The binder covered a patch on a bacterial protein-tyrosine-phosphatase where strand residues, a charged loop and the end of the last helix lie together. This surface offers aromatic side chains, several carboxylates and exposed backbone, and the 75-residue minibinder met it with its first two helices. All structures and effects on binding described here were computed with a model, and none was measured.

Target sequence: MIKILFVCHGNICRSPMAEFMMKKMVADSGISDRFEIASAAVSAEELGNPVYPPARRLLQSAGIDCSGKYARQMSKKDYAYFDYLICMDNSNMRNMQRICGGDPESKMYRLLDFTDSPGEVADPWYSGNFDATWHDLERGITALIDQLM

Starting binder: LALVHRRFKAALEAGGATPDNKARMLARFQTAYERHRAFLLRRLARAGGEERRAIQRDLREIDRQFRDIERLARA

Folding the sequences together gives this model.
């Protein structure tokens, strides 16, 4: 069982999209039993809020139900529990390391660094472009699964 | 395993990891290595031609990656 925590700023757009997209992708491939998948925020700004409506609508259009998901903030306990903490951008990385006191076991990665085109997943809350975010998440999660399955 | 191998190698070469952190890193890498190796061996049993050669190259690469991490973690 490989335990994955997706992390973004607020846990209402990028990281819940990644969580539920990966859950569907591993289920479709018949390998759900190999992964435990969750998501959290580095910030407290959105605690208790559901997945942001445009993100929820994209998930719904792909046949993915994210009802029951609410934003939560990560802590040092998550560092101990999860095998990989996968964030979206450099700001997420800095904040994860601050919260956890560093990365002494080398568990922290940016999602797109698993791909041939490393980089950041842009925050669609600011860009407004949820389709571009979906594309980046899909290619990043595909590469992540390929490296870890 | 390529990204994880590069990150573990860099962290271990920097020399700041405690013996306990090195042991946990090695255990995590070994688990991923053994699972990936088993997957590749299952594919190899059904593969022929170029696919077979590609899988054999991948097996040699992950074996090398594991030996690197093992050596560095136990140094």
């Amino acid at each position: 069982m490989i335990k994955i925590l997706f992390v973004c700023h607020g846990n209402i757009c990028r990281s819940p999209m990644a969580e539920f997209m990966m859950k569907k992708m591993v289920a479709d491939s018949g390998i759900s039993d190999r992964f435990e998948i969750a998501s959290a925020a580095v910030s407290a700004e959105e605690l208790g809020n559901p997945v942001y409506p445009p993100a929820r609508r994209l998930l719904q259009s792909a046949g993915i139900d994210c009802s029951g998901k609410y934003a939560r903030q990560m802590s040092k306990k998550d560092y101990a529990y999860f095998d990989y903490l996968i964030c979206m951008d450099n700001s997420n990385m800095r904040n994860m390391q601050r919260i956890c006191g560093g990365d002494p076991e080398s568990k922290m990665y940016r999602l797109l660094d698993f791909t041939d085109s490393p980089g950041e997943v842009a925050d669609p809350w600011y860009s407004g472009n949820f389709d571009a975010t979906w594309h980046d998440l899909e290619r990043g999660i595909t590469a992540l699964i390929d490296q870890l399955m | 395993l390529a990204l994880v191998h590069r990150r573990f190698k860099a962290a271990l070469e920097a020399g700041g990891a405690t013996p306990d952190n090195k042991a946990r890193m090695l255990a995590r890498f070994q688990t991923a290595y053994e699972r990936h190796r088993a997957f590749l061996l299952r594919r190899l049993a059904r593969a022929g031609g170029e696919e077979r050669r590609a899988i054999q190259r991948d097996l040699r690469e992950i074996d090398r990656q594991f030996r690197d991490i093992e050596r560095l973690a136990r140094a």

At the start, Leu3 in the binder's first helix lay against the target's Tyr109, Asp113 and Phe114. The second helix ran from the target's loop around Glu105 to its last residue, Met149. Each variant was compared with the working design, meaning the best one up to that point.

## Variant 1: Ala2 and Asn21

Replacing Ala2 with Pro and Asn21 with Ser was predicted to be damaging. The model could not place this variant reliably. Ala2 had made a backbone hydrogen bond to the target's Gln147, and Asn21 had rested against the target's Pro104 and Glu105. Proline lacks a backbone NH and serine has little reach, so either replacement could have been responsible.

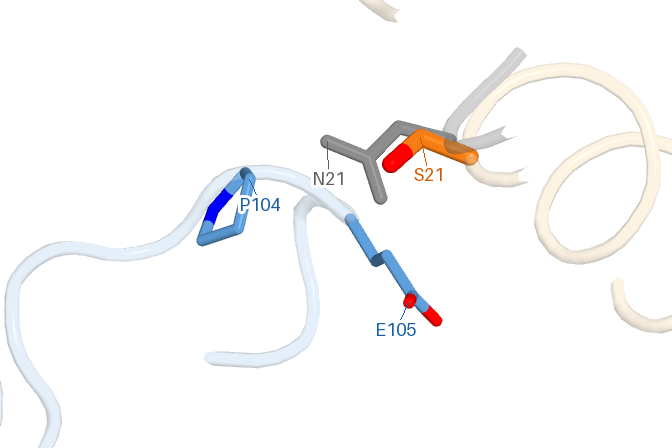
Asn21 to Ser, with the old side chain in gray, the new one in orange and the target's Pro104 and Glu105 in blue. Dashes in these pictures mark polar contacts in a single prediction; the text counts only contacts that most of the models share.

## Variant 2: Asn21

Asn21 to Gln was predicted to boost binding, and it entered the working design. This second-helix residue touched the target's Pro104 and Glu105 both before and after. Glutamine keeps the amide and adds a methylene, which may have let it settle more comfortably against the same loop.

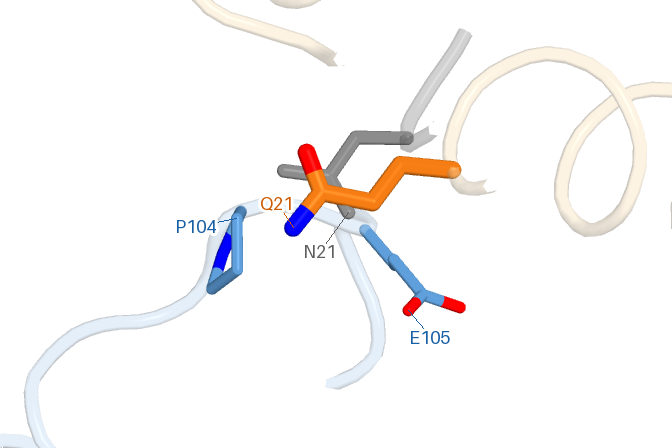
Asn21 to Gln beside the target's Pro104 and Glu105.

## Variant 3: His36

His36 to Lys was predicted to be tolerated, with no real gain, and was not kept. Farther along the second helix, histidine had only grazed the target's Asp146 and Met149. Lysine formed a salt bridge with that aspartate and a hydrogen bond to its backbone. The charges matched, but the cost of ordering and desolvating a flexible side chain may have offset the benefit.

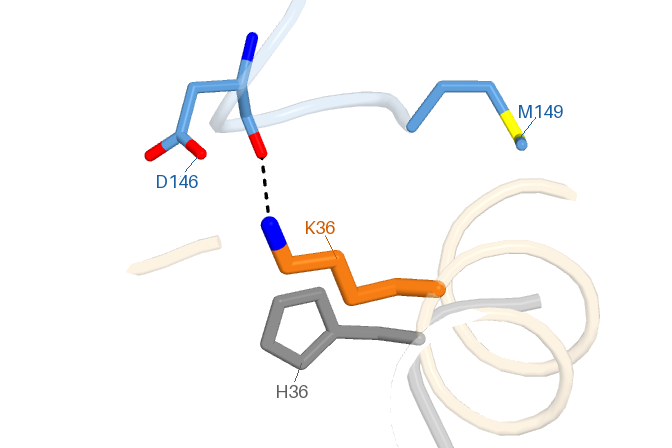
His36 to Lys near the target's Asp146 and Met149.

## Variant 4: Phe8

Phe8 to Lys made the design less likely to bind, by the model. The ring, on the first helix, had leaned on the target's Ser106, whereas lysine hydrogen-bonded to the backbone of the target's Glu105 and Ser106. The binder's Arg28 lost its own bonds to that backbone and paired with the target's Asp83, while the binder's Arg7 switched its salt bridge from the target's Asp103 to Asp113. Lysine may have displaced a better partner for the loop.

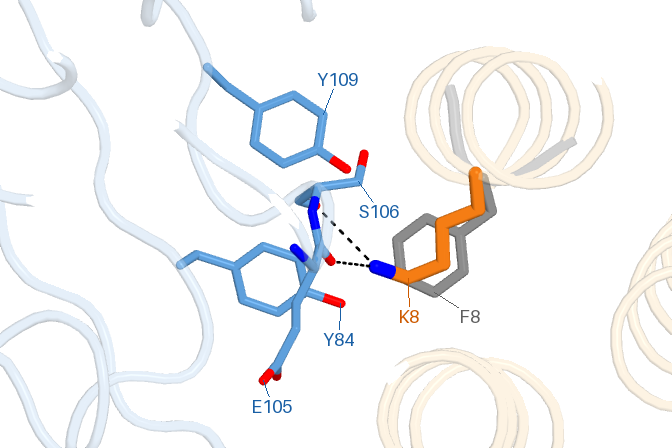
Phe8 to Lys with the target's Tyr84, Glu105, Ser106 and Tyr109.

## Variant 5: Met25

Met25 to Leu was expected to hurt. Both side chains reached from the second helix to the target's Glu105, but with leucine the binder's Arg28, a turn away, lost contact with the target's Asp83 and Lys107. The branched leucine perhaps accommodated this neighbour less well than the pliable methionine had.

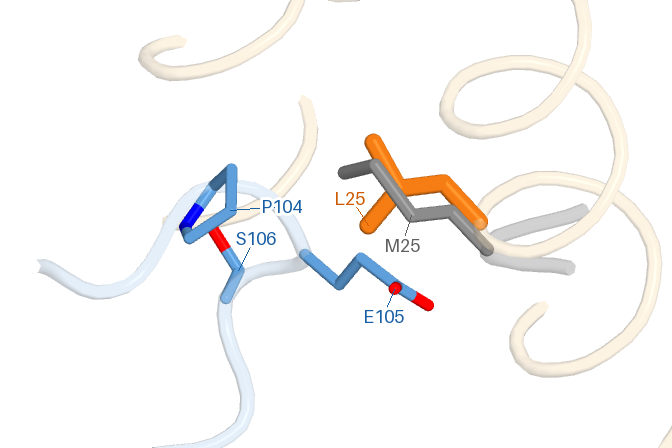
Met25 to Leu beside the target's Pro104, Glu105 and Ser106.

## Variant 6: Leu3

Leu3 to Arg was predicted to be severely damaging, and the model found no dependable arrangement for the complex. Leucine had nestled against the target's Tyr109, Asp113 and Phe114, with a backbone hydrogen bond to the target's Gln147. Despite the nearby aspartate, a long charged side chain probably suited this largely aromatic site poorly.

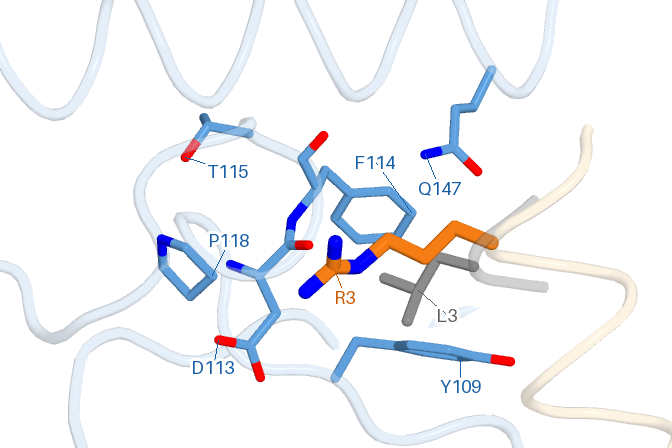
Leu3 to Arg, laid onto the earlier design's pose, with target residues including Tyr109, Asp113, Phe114 and Gln147.

## Variant 7: Arg28

Arg28 to Asn was predicted to diminish binding. From the second helix, arginine had stretched along the target's Asp83 and Lys107 and hydrogen-bonded to the backbone of its Glu105 and Ser106. Asparagine touched the target's Tyr84 and bonded to the backbone of its Asp83, but gave up the loop. Arginine's reach seemed to be worth having, even with a positive target lysine close by.

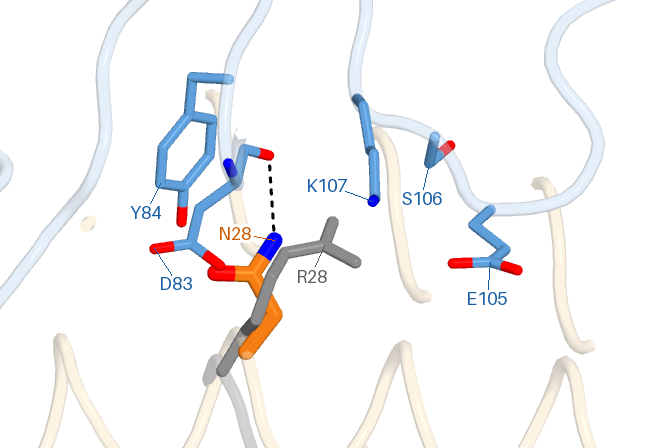
Arg28 to Asn among the target's Asp83, Tyr84, Glu105, Ser106 and Lys107.

## Variant 8: Phe8

Phe8 to Met was predicted to be advantageous and was carried forward. Methionine made less contact with the target's Ser106 than the ring had, so direct contact did not explain the gain. The binder's Arg7 traded the target's Asp103 for Asp113 and lost its bond to the target's Met108 backbone, while the charge of the binder's Arg28 no longer lay close to the target's Lys107. Since the same salt bridge trade had occurred with Lys8, it was unlikely to be the whole reason. A flexible, uncharged side chain may have given Arg28 room without competing for the loop.

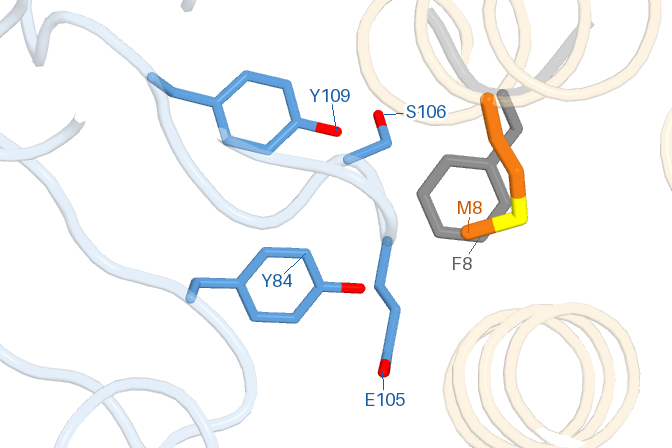
Phe8 to Met with the target's Tyr84, Glu105, Ser106 and Tyr109.

## Variant 9: Leu3 and Arg35

Leu3 to Met together with Arg35 to Lys was expected to hurt. Methionine retained all of leucine's partners. On the second helix, Arg35 had lain against the target's Met1, Ile2, Arg34 and Met149 and bonded to the Arg34 backbone, whereas lysine only skimmed this surface. New backbone hydrogen bonds from the binder's first residues to the target's Gln147 did not compensate. The loss could have come from a poorer fit at position 3, looser contact at position 35, or both.

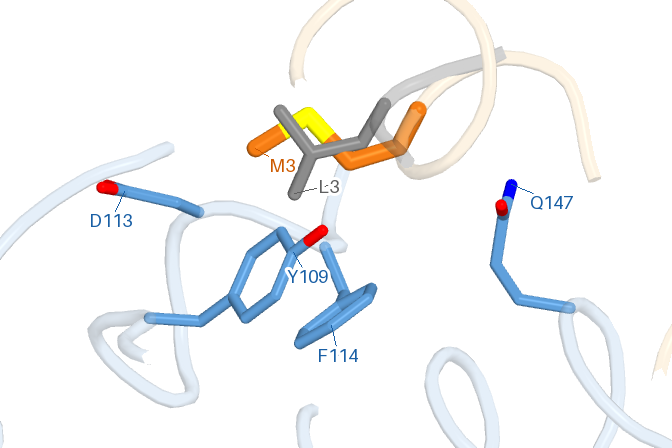
Leu3 to Met against the target's Tyr109, Asp113, Phe114 and Gln147.

## Variant 10: Leu1 and Thr31

Leu1 to Met with Thr31 to Arg was predicted to be neutral, and neither was kept. The binder's first residue brushed the target's Gln147 in either form. On the second helix, Thr31 had scarcely reached the target's Ile2, while arginine made a salt bridge with the target's Asp83. Any benefit may have been cancelled nearby, where the binder's Arg28 left the target's Lys107 and the binder's Arg35 lost its hydrogen bond.

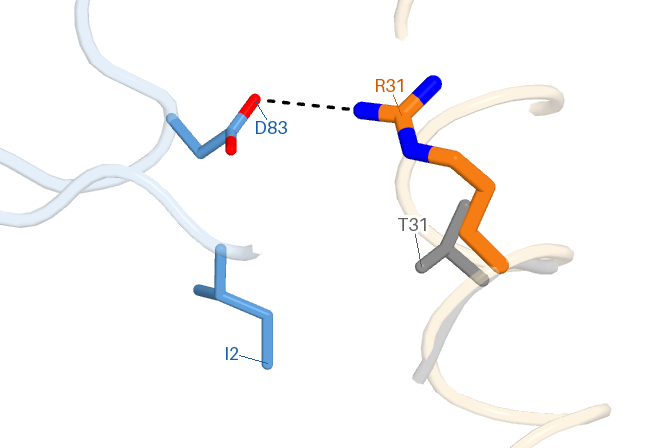
Thr31 to Arg near the target's Ile2 and Asp83.

## Variant 11: Met25 and Arg28

Met25 to His combined with Arg28 to Tyr made the design far less likely to bind, by the model. No trustworthy placement emerged from which to read new contacts. Both original side chains had engaged the loop around the target's Glu105, and stiffer rings could probably reproduce neither their fit nor arginine's hydrogen bonding. Their separate shares of the damage remained unknown.

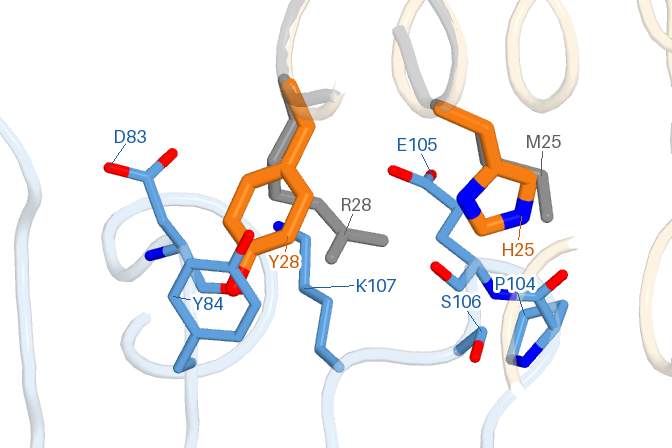
Arg28 to Tyr and Met25 to His, laid onto the earlier design's pose, with the target's Asp83, Tyr84 and Pro104 through Lys107.

## Variant 12: Arg35

Arg35 to Tyr was predicted to be tolerated, leaving the working design unchanged. Tyrosine preserved contact with the target's Ile2, Arg34 and Met149, and hydrogen-bonded to the backbone of the target's Met1 instead of Arg34. A neutral ring apparently served about as well as arginine on this surface.

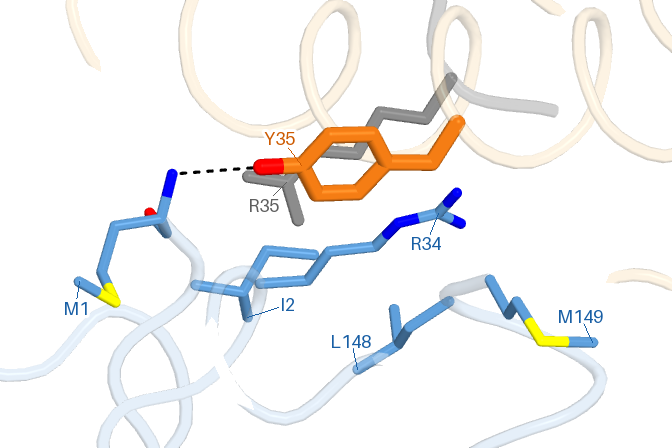
Arg35 to Tyr with the target's Met1, Ile2, Arg34, Leu148 and Met149.

## Variant 13: Arg35

Arg35 to Val was expected neither to help nor to hurt, and was set aside. Of arginine's partners, the small valine kept only the target's Arg34. Hydrogen bonds gained elsewhere, including that from the binder's His36 to the target's Met149 backbone, may have made up the difference. Alternatively, arginine's broad contact had contributed little.

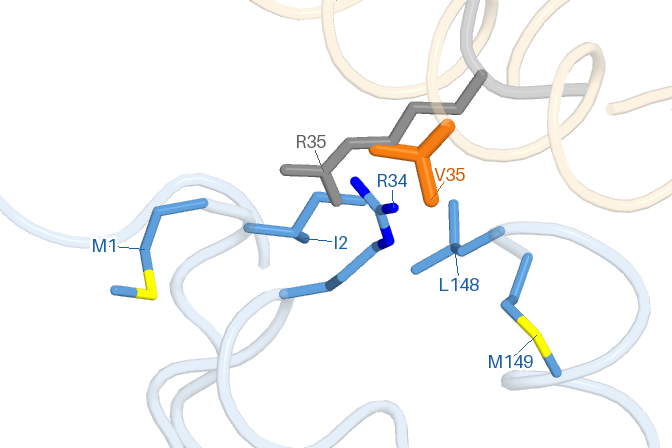
Arg35 to Val with the target's Met1, Ile2, Arg34, Leu148 and Met149.

## Variant 14: Phe39

Phe39 to Arg left the design about as likely to bind, by the model, and was not adopted. Phenylalanine, on the second helix, had rested on the target's Met149. Arginine maintained that contact and added a salt bridge to the target's Asp146 and a hydrogen bond to its backbone. As in variant 3, pairing with this aspartate was not enough by itself.

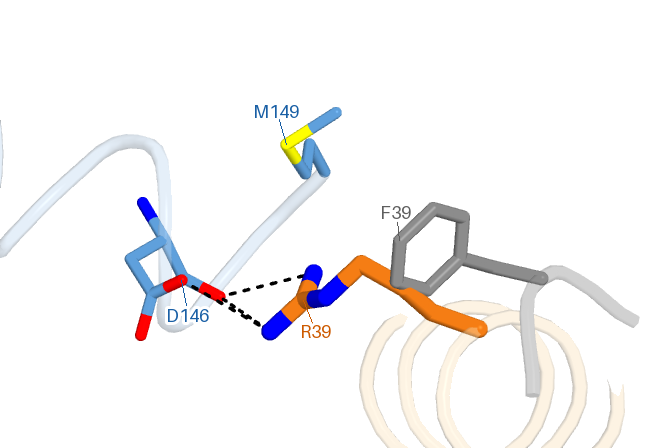
Phe39 to Arg near the target's Asp146 and Met149.

## Variant 15: Leu3

Leu3 to Arg, now in the design carrying Met8, was predicted to diminish binding sharply. Once again the complex could not be modelled with confidence. The repeat strengthened the inference that leucine's nonpolar contact with the target's Tyr109 and Phe114 anchored the first helix.

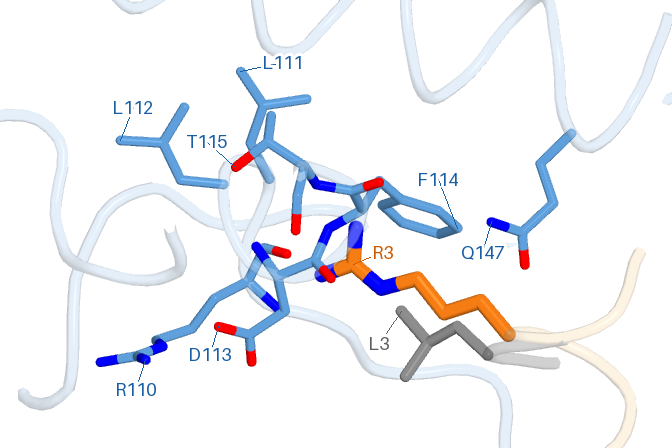
Leu3 to Arg, laid onto the earlier design's pose, with the target's Arg110 through Thr115 and Gln147.

## Variant 16: Arg35 and His36

Arg35 to Tyr together with His36 to Lys was predicted to be advantageous, and both joined the working design. Tyrosine covered the target's Met1, Ile2, Arg34 and Met149, as arginine had, and bonded to the Met1 backbone. Where histidine had hardly met the target's Asp146, lysine formed a salt bridge with it, lay against the target's Met149 and hydrogen-bonded to the backbone of both.

Each replacement had been neutral alone, although Lys36 had been tried before Met8 was present. Its hold on the target's Met149 was new, suggesting that tyrosine helped seat it against the end of the target chain.

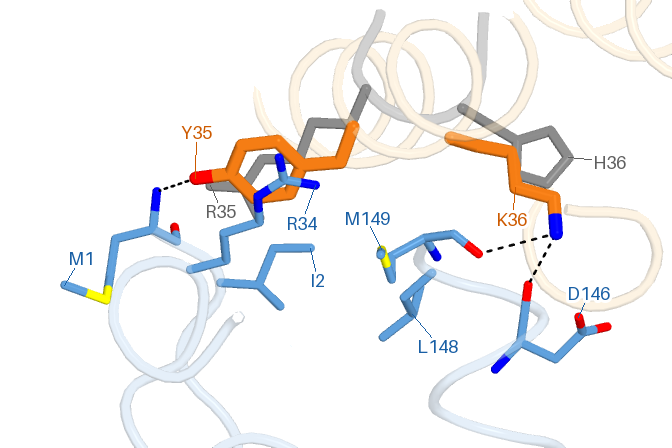
Arg35 to Tyr and His36 to Lys with the target's Met1, Ile2, Arg34, Asp146, Leu148 and Met149.

## Variant 17: Tyr35

Tyr35 to His was predicted to be tolerated but no better, so tyrosine stayed. The smaller ring still touched the target's Ile2 and Arg34 but let go of its Met1 and Met149, and the binder's Lys36 lost its bond to the target's Met149 backbone. That these losses cost so little argued against crediting the preceding gain to those hydrogen bonds alone.

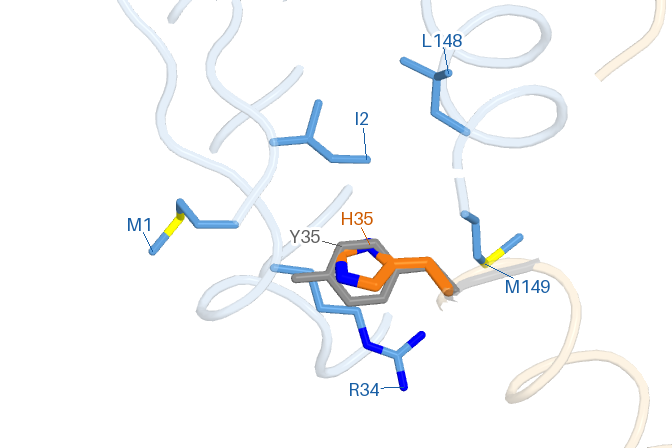
Tyr35 to His with the target's Met1, Ile2, Arg34, Leu148 and Met149.

## Variant 18: Phe39

Phe39 to Arg, this time alongside Tyr35 and Lys36, was predicted to boost binding and was kept. Arginine exchanged the ring's packing against the target's Met149 for a hydrogen bond to that residue's backbone, which the binder's Lys36 relinquished. The binder's Arg42 no longer sat near the like-charged target Arg34, and the binder's Leu1 gained a bond between its backbone and that of the target's Gln147. With lysine already occupying the target's Asp146, arginine may have found a more useful role than in variant 14.

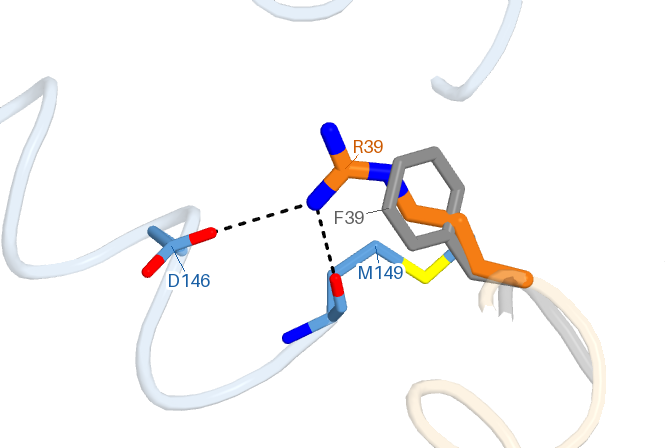
Phe39 to Arg beside the target's Asp146 and Met149.

## The final design

Variant 18 was the best overall and, by the model, far more likely to bind than the start. It carried Phe8 to Met, Asn21 to Gln, Arg35 to Tyr, His36 to Lys and Phe39 to Arg, and its interface was predicted with confidence.

Final binder: LALVHRRMKAALEAGGATPDQKARMLARFQTAYEYKRARLLRRLARAGGEERRAIQRDLREIDRQFRDIERLARA

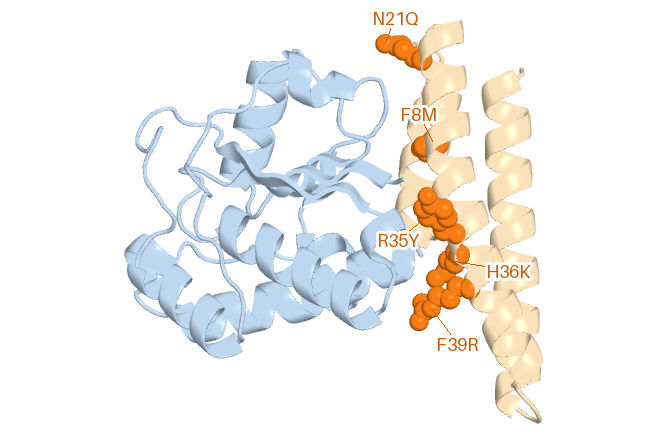
The whole final complex, with the target in pale blue, the binder in pale orange and the side chains that differ from the start as orange spheres.

## What this target wants

The predictions favored leucine at binder position 3, against the target's Tyr109 and Phe114, with the neighbouring binder backbone free to bond to the target's Gln147. They also favored arginine at position 28, long enough to reach the backbone of the target's Glu105 and Ser106. Around that loop, flexible uncharged side chains did best: methionine at binder positions 8 and 25, and glutamine at 21.

Near the target's chain ends the model was more permissive. Binder position 35 accepted quite different side chains, and the preferred combination was tyrosine there, lysine at 36 for the target's Asp146 and arginine at 39 for the target's Met149 backbone, although none had helped singly.

The predictions argued most strongly against arginine at position 3, and also against lysine at 8, leucine at 25 and the short asparagine at 28. Rings at both 25 and 28 fared very poorly, and Pro2 with Ser21 and Met3 with Lys35 were unfavorable too, though each was tested only as a pair. An added salt bridge alone was no guarantee of better predicted binding.